How do you grip a protein surface that is greasy in one place and charged in the next? This site offered two phenylalanines on a helix bearing acidic residues, loops with glycine and proline, and a run of lysines. The target was a dinitrogenase iron-molybdenum cofactor biosynthesis domain-containing protein from Eubacteriales.

The target sequence: MKKKTGFIFMGPYDPKVHHATFDTKVFTGNICTACNLEEAKEVACRMMADGVGMIELCGAFGAEGAQEIIKATEGKVAVGYVVHDREQDPLFEEFFKKKKPQND

The starting binder, a helical miniprotein of 73 residues: SSLRDEYYALEFVRNLAMVNMFTEKIIEKAAKYYDLPPSFVEKLRELLELRKQGKFWKAIPKLEKEYAERLAQ

Folding the sequences together gives this model.
Amino acid sequence: MKKKTGFIFMGPYDPKVHHATFDTKVFTGNICTACNLEEAKEVACRMMADGVGMIELCGAFGAEGAQEIIKATEGKVAVGYVVHDREQDPLFEEFFKKKKPQND
Amino acid sequence: SSLRDEYYALEFVRNLAMVNMFTEKIIEKAAKYYDLPPSFVEKLRELLELRKQGKFWKAIPKLEKEYAERLAQ
Repeated sequence: MKKKTGFIFMGPYDPKVHHATFDTKVFTGNICTACNLEEAKEVACRMMADGVGMIELCGAFGAEGAQEIIKATEGKVAVGYVVHDREQDPLFEEFFKKKKPQND
Repeated sequence: SSLRDEYYALEFVRNLAMVNMFTEKIIEKAAKYYDLPPSFVEKLRELLELRKQGKFWKAIPKLEKEYAERLAQ
């Protein structure tokens, strides 16, 4: 049997629309989304019930959000979360910044 | 500042929260860049407190919807 993996994005998403799955010879990958932490816990529990053995979490979660997912899955699923090198902070700031519009 | 500037600032902090970068320093940068009034800066600080309580992601869509509706008029 292939190992099942999950990845959860949290943000301005609709879980019914924004999702994906893929299969390889060795893994099934499940990409799901949630619009808040309570919804993310529900997603994680459904993944666990479907036999997902590890979940990666996007950068919105942090260590505290990851602990909430660990608790929601009763410590039965391996959980990791994304961090980034702080030297990347200026690139994230610039990427998300919209230029102030001119008055006229 | 304009309503659009406040909406841009709101989107900026929401997006930075998606990468664990929503901090007081980011609020200060946004306030300067967008010339935000103190009342709006206080709203951003309230969002930051809600984030510490795990309530940010429930709160932010309501505020974004309010601004989007006001801009559409």

Every structure and outcome here came from computation, with no assay behind it. A script chose the mutations and applied each set to the current lead, initially the starting binder. Throughout, the mutated residues belong to the binder and the partners they touch belong to the target.

## Candidate 1

We began with R4K, Y8W and Y33Q. Arg4 had rested on the target's Pro101, Tyr8 on Lys98 and Pro101, and Tyr33 on Lys97 and Lys99. The interaction was predicted to lose a great deal of strength against the current lead. No reliable pose emerged, so there were no new contacts to read. All three mutations faced the lysine-rich tail, and together they may have spoiled the fit around it.

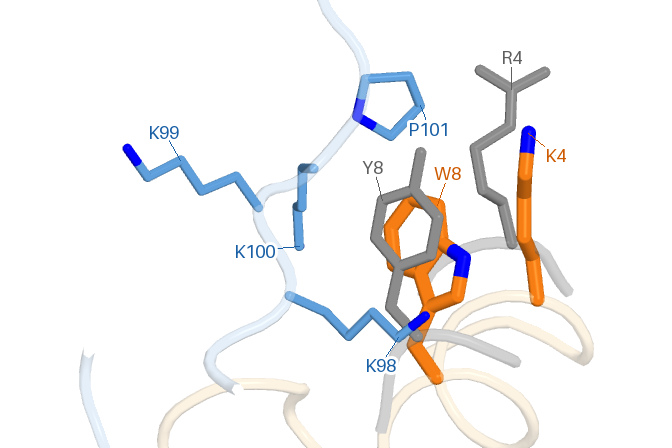
Y8W and R4K beside target Lys98 to Pro101, with old side chains gray, new ones orange and target residues blue. In every panel, a dashed line is a polar contact in that particular model; some don't hold up in repeat predictions, and the text doesn't count them.

## Candidate 2

Next came Y34V, R51M and K58R. Tyr34 had hydrogen-bonded to the backbone of the target's Lys98, Arg51 had grazed Ala60, and Lys58 had leaned on Asn36. The computed verdict was strongly detrimental, and the binder's placement became uncertain. Valine has no hydroxyl to make that hydrogen bond, which was one possible cost.

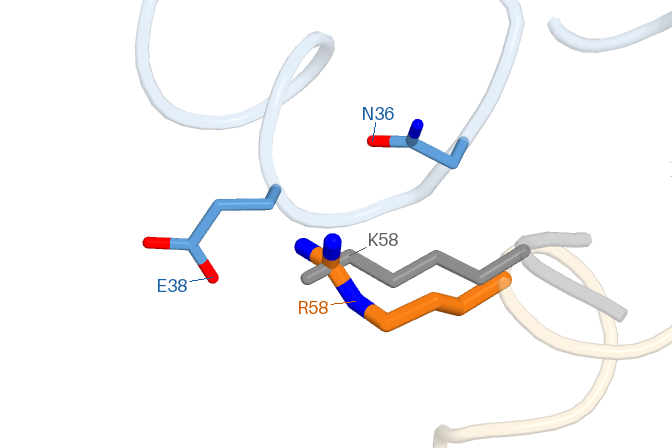
K58R near target Asn36 and Glu38.

## Candidate 3

This candidate combined R4S, A17L and N20Q. Arg4 had met the target's Pro101, Ala17 had brushed Gly59 and Ala60, and Asn20 had shared a backbone hydrogen bond with Gly59. The set was likely a major setback, yielding no trustworthy complex. Backbones must approach closely to pair, so a bulkier neighbour at 17 might have interfered.

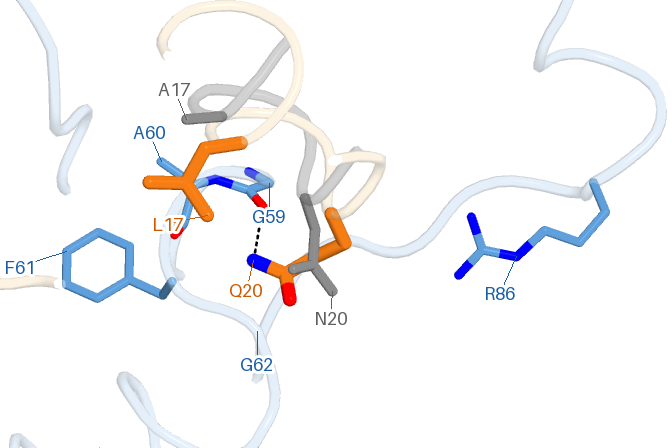
N20Q and A17L beside target Gly59 to Gly62 and Arg86.

## Candidate 4

Here the mutations were F12L, A17V and Y33L. Phe12 had lain against the target's Glu93, Phe96 and Lys97, Ala17 at the edge of Ala60, and Tyr33 against Lys97 and Lys99. With these changes, engagement was expected to be severely impaired. The pose was unresolved, but losing two flat rings around Lys97 plausibly removed useful packing.

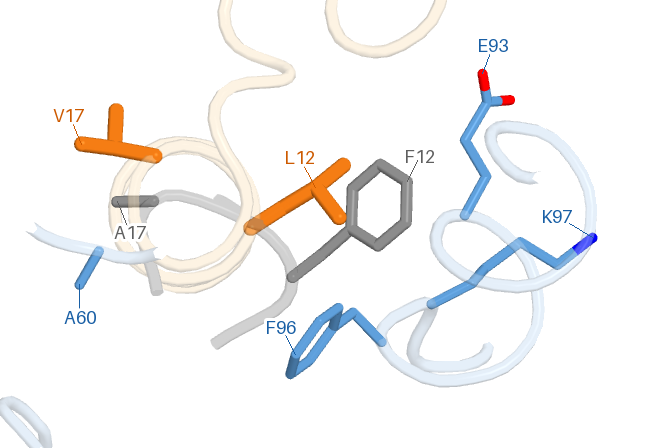
F12L and A17V with target Ala60, Glu93, Phe96 and Lys97.

## Candidate 5

Then came F12Y, M18H and V19Y. Phe12 had covered the target's Glu93, Phe96 and Lys97. Met18 had touched Pro12 and Tyr13 while pairing backbones with Ala60, and Val19 had met His84 and Phe92. This variant was predicted to be better able to bind, and it became the current lead.

Tyr12 kept the old packing and added a hydrogen bond to the Glu93 backbone. His18 lay against Ala60 and hydrogen-bonded to its backbone. Tyr19 reached Gly59, Ala60, His84, Phe92 and Phe96, with a backbone hydrogen bond to Arg86. Meanwhile, binder Arg14 let go of Pro12, Leu16 of Phe92, and Asn20 of Gly59. Broader aromatic packing and new hydrogen bonds probably outweighed those losses, though no mutation could be credited alone.

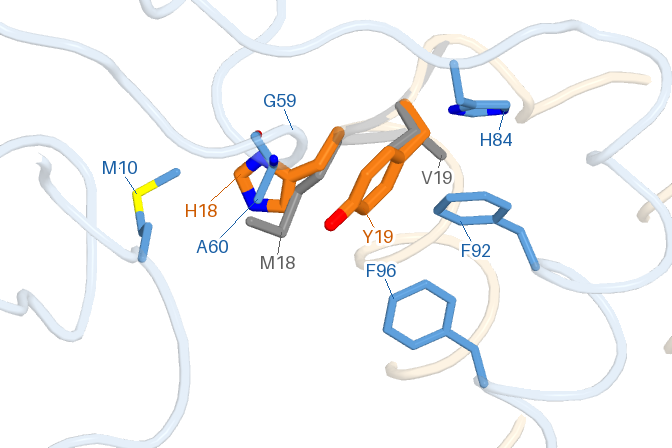
V19Y and M18H, with the two binders superimposed, near target Met10, Gly59, Ala60, His84, Phe92 and Phe96.

## Candidate 6

On that lead came N15F, Y19D and N20Q. Asn15 had touched the target's Phe96, Tyr19 had stretched from Gly59 to both phenylalanines, and Asn20 had skimmed Arg86. The modelled interaction fell far below the lead's in strength, with no dependable pose. Aspartate at 19 would bring a charge to a greasy patch, where shedding its water is likely costly.

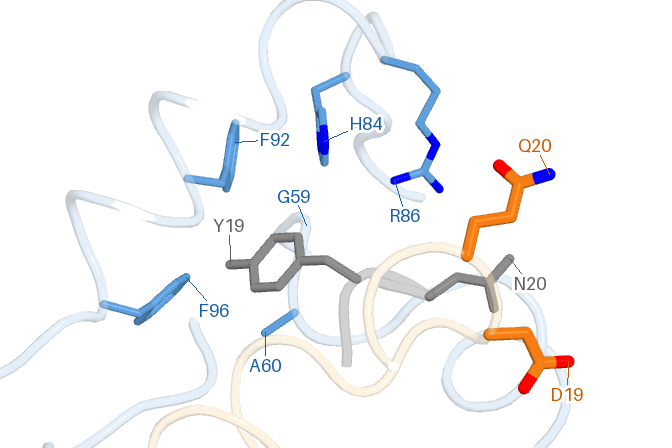
Y19D and N20Q, superimposed on the lead, near target Gly59, Ala60, His84, Arg86, Phe92 and Phe96.

## Candidate 7

The mutations here were R14Y, P61A and E64M. None of the three old residues had a steady target contact in the current lead. The computed verdict was strongly beneficial, and this candidate took over as lead, carrying F12Y, M18H and V19Y with it.

Tyr14 and Ala61 both packed on the target's Pro12, while Met64 found no lasting partner. Binder Leu16 regained Phe92, and His18 and Asn20 paired backbones with Ala60 and Gly59. His18 gave up its earlier contacts with Ala60, and Tyr19 left Gly59. Aromatic rings sit well against proline, and replacing the binder's own proline may have steadied its fourth helix. Either could have helped, but they were not tested apart.

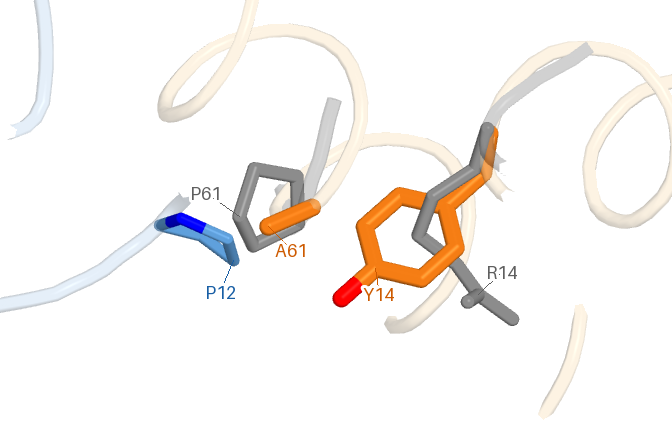
R14Y and P61A, with the two binders superimposed, beside target Pro12.

## Candidate 8

Next were N15E, A17F and Y34F. Asn15 had met the target's Phe96, Ala17 had grazed Ala60, and Tyr34 had bonded to the Lys98 backbone and rested on Lys100. These changes were likely a serious setback, and no convincing arrangement was found. A lost hydroxyl, a charge beside Phe96 and crowding at 17 were all possible causes.

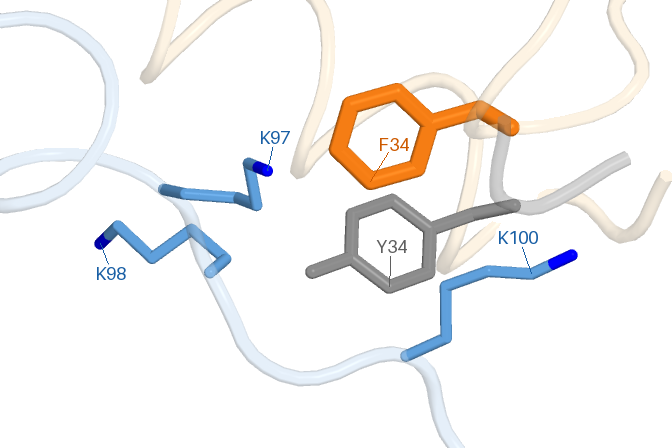
Y34F beside target Lys97, Lys98 and Lys100.

## Candidate 9

This set was H18L, M21S and W57S. His18 had paired backbones with the target's Ala60, Met21 had touched His84, Asp89 and Phe92, and Trp57 had covered Met10, Gly11 and Pro12. Taking these on was expected to impair engagement badly. The complex was left ill-defined, perhaps because two small serines could not replace so much nonpolar surface.

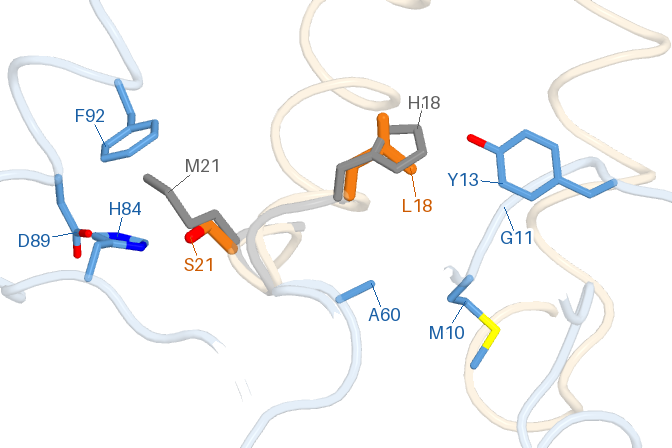
M21S and H18L, superimposed on the lead, near target Met10, Gly11, Tyr13, Ala60, His84, Asp89 and Phe92.

## Candidate 10

We then had D5K, Y19H and G54A. Asp5 had brushed the target's Lys100 and Pro101, Tyr19 now sat on Phe92 and Phe96, and Gly54 had made a backbone hydrogen bond to Asn36. The variant was predicted to be much less able to bind, and its position was unclear. Lysine may have been repelled by the basic tail, or alanine may have strained a loop shaped around glycine.

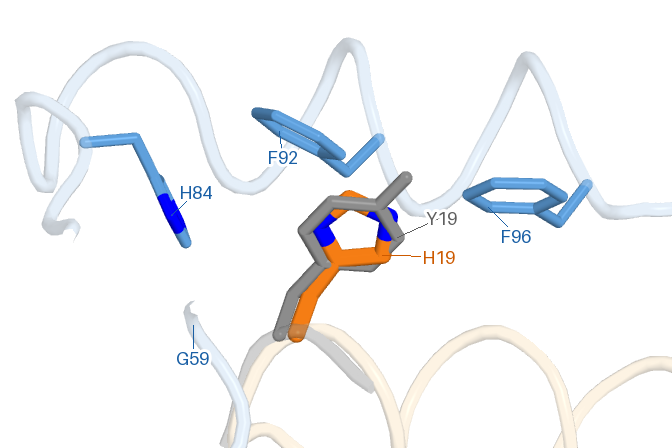
Y19H, superimposed on the lead, near target Gly59, His84, Phe92 and Phe96.

## Candidate 11

This candidate carried L16Q, Y19F and I26V. Leu16 had packed on the target's Phe92, Tyr19 on Phe92 and Phe96, and Ile26 on Glu93. The predicted interaction was far weaker than the lead's and had no settled geometry. Two mutations were conservative, which made polar glutamine against Phe92 a natural suspect, though an unproven one.

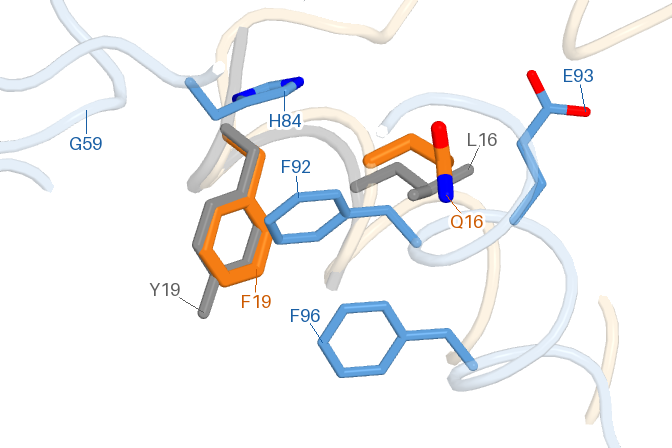
Y19F and L16Q, superimposed on the lead, near target Gly59, His84, Phe92, Glu93 and Phe96.

## Candidate 12

Now came D5S, Y8W and L16D. Asp5 had skimmed the target's Lys100 and Pro101, Tyr8 had lain on Lys98 and Pro101, and Leu16 on Phe92. The computed verdict was heavily detrimental, without a credible pose. Aspartate probably suited neither Phe92 nor the acidic Glu93 next door, and tryptophan may have fitted the tail poorly.

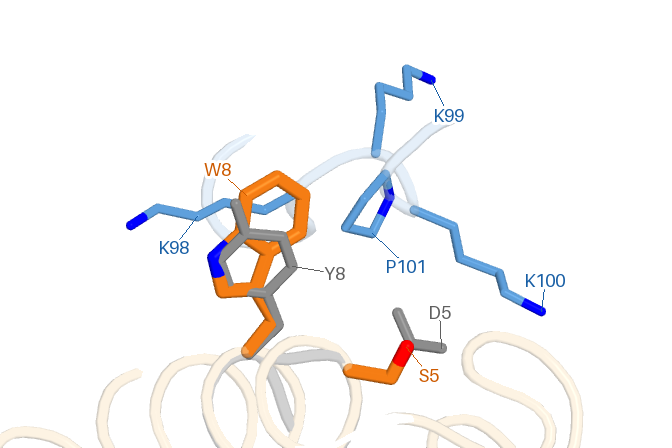
Y8W and D5S, superimposed on the lead, beside target Lys98 to Pro101.

## Candidate 13

Here we had R4E, Y8E and Y19A. Arg4 had touched the target's Pro101, Tyr8 both Lys98 and Pro101, and Tyr19 the two phenylalanines. The combination was likely a large setback, and the binder could not be placed reliably. Glutamates might seem natural partners for lysines, but any attraction apparently failed to make up for the lost packing.

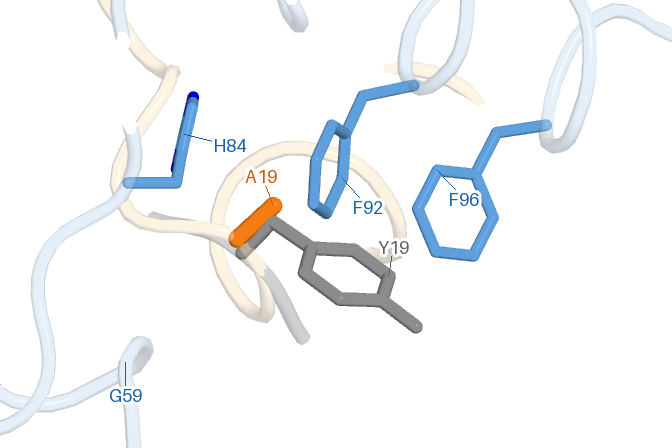
Y19A near target Gly59, His84, Phe92 and Phe96.

## Candidate 14

The next mutations were R4M, N15E and L16F. The old residues had rested on the target's Pro101, Phe96 and Phe92, respectively. With this trio, engagement was expected to suffer greatly. No clear pose was available to explain why, although both a charge and extra bulk had arrived beside the phenylalanines.

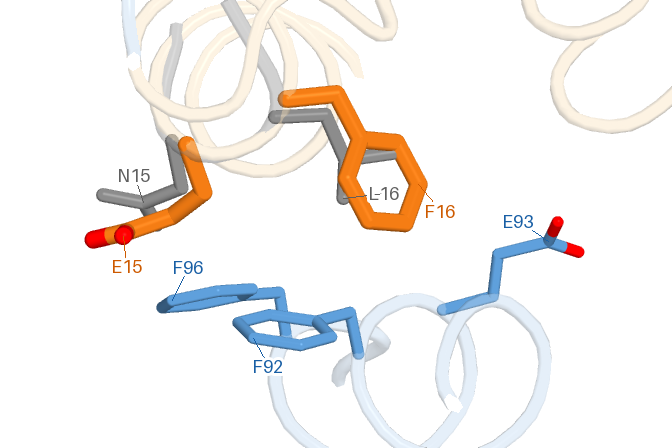
L16F and N15E, superimposed on the lead, near target Phe92, Glu93 and Phe96.

## Candidate 15

This one joined Y19A, I26M and Y33F. Tyr19 had covered the target's Phe92 and Phe96, Ile26 had met Glu93, and Tyr33 had met Lys97. The resulting binder was predicted to be far less able to bind, again with an uncertain placement. Alanine, smaller even than the original valine, probably left the aromatic patch poorly covered.

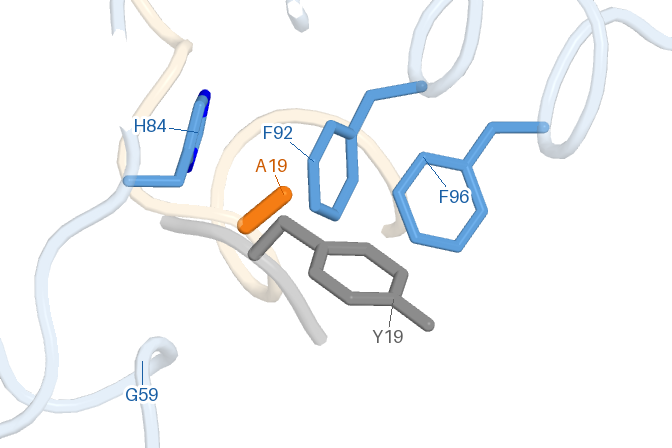
Y19A facing target Phe92 and Phe96, with Gly59 and His84 nearby.

## Candidate 16

Then came H18S, N20Q and Y33R. His18 and Asn20 had paired backbones with the target's Ala60 and Gly59, and Tyr33 had packed on Lys97. The modelled interaction lost much of the lead's strength.

This time there was a pose to inspect. Ser18 still touched Ala60 and Gln20 only grazed its neighbours, so both backbone pairings were gone. Arg33 packed on Lys97 and bonded to the Lys98 backbone, but put a positive charge close to that of Lys97. Binder Tyr14 lost Pro12, Met21 lost His84, and Leu16 traded Phe92 for Glu93, while Tyr19 gained Gly59 and Ala60. Lost backbone pairing, shifted packing and repulsion probably shared the blame.

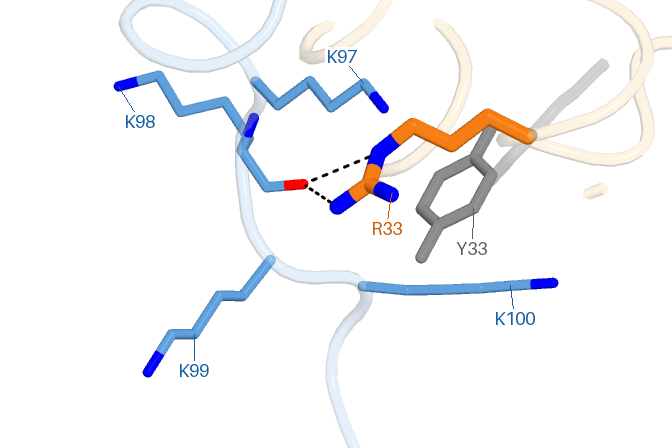
Y33R beside target Lys97 to Lys100.

## Candidate 17

This set comprised Y14H, L16F and K58G. Tyr14 had lain on the target's Pro12, Leu16 on Phe92, and Lys58 on Cys35. The computed verdict was sharply detrimental, with no firm pose. Glycine may have loosened the fourth helix, or the altered side chains at 14 and 16 may have fitted less well.

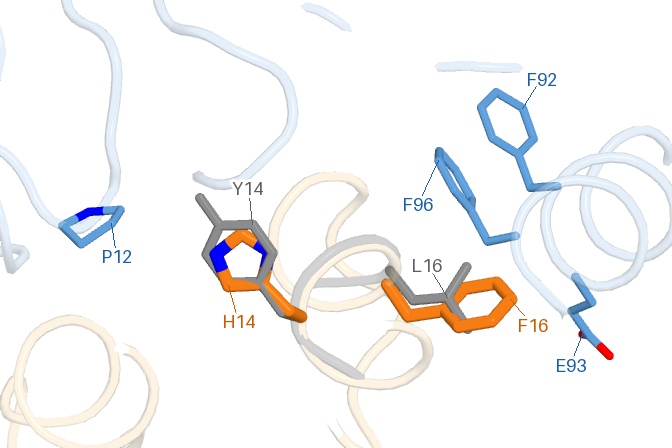
L16F and Y14H, superimposed on the lead, near target Pro12, Phe92, Glu93 and Phe96.

## What the predictions favored

The best design was candidate 7, carrying F12Y, R14Y, M18H, V19Y, P61A and E64M. It had a confidently modelled interface and was predicted to bind far better than the starting binder.

Its sequence: SSLRDEYYALEYVYNLAHYNMFTEKIIEKAAKYYDLPPSFVEKLRELLELRKQGKFWKAIAKLMKEYAERLAQ

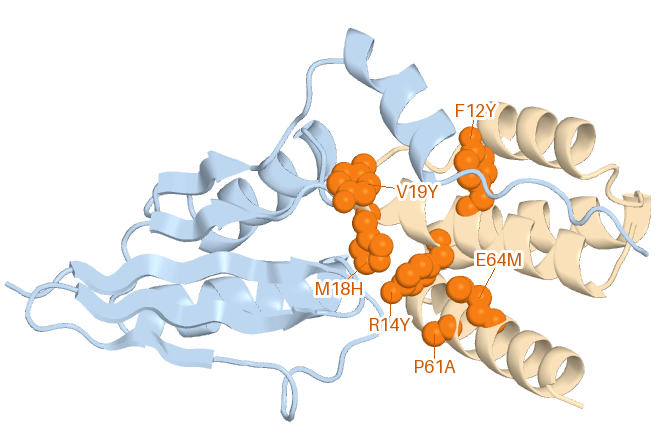
The whole final complex, with the target pale blue, the binder pale orange and side chains that differ from the start as orange spheres.

Because mutations always came in threes, the lessons for single positions remained inferences. Over the target's Phe92 and Phe96, the predictions favored uncharged packing from binder Tyr12, Asn15, Leu16, Tyr19 and Met21. Around the target's Pro12, they favored the rings of Tyr14 and Trp57 with a small Ala61. Binder His18 and Asn20 paired backbones with the target's Ala60 and Gly59, and Gly54 bonded to Asn36.

Along the target's tail, the favored design laid Arg4 on Pro101 and Tyr8, Tyr33 and Tyr34 against the lysines, with Tyr34 also bonding to the backbone. Salt bridges ran from binder Glu11 to target Lys98 and from binder Lys29 to target Glu93.

The predictions argued against acids at binder positions 15, 16 and 19, extra bulk at 17, glutamine at 20, a positive charge facing the target's Lys97, and shrinking the large packing residues. Above all, they favored tyrosine-rich packing over the target's phenylalanines, prolines and lysine chains, with close backbone pairing at its Gly59 and Ala60.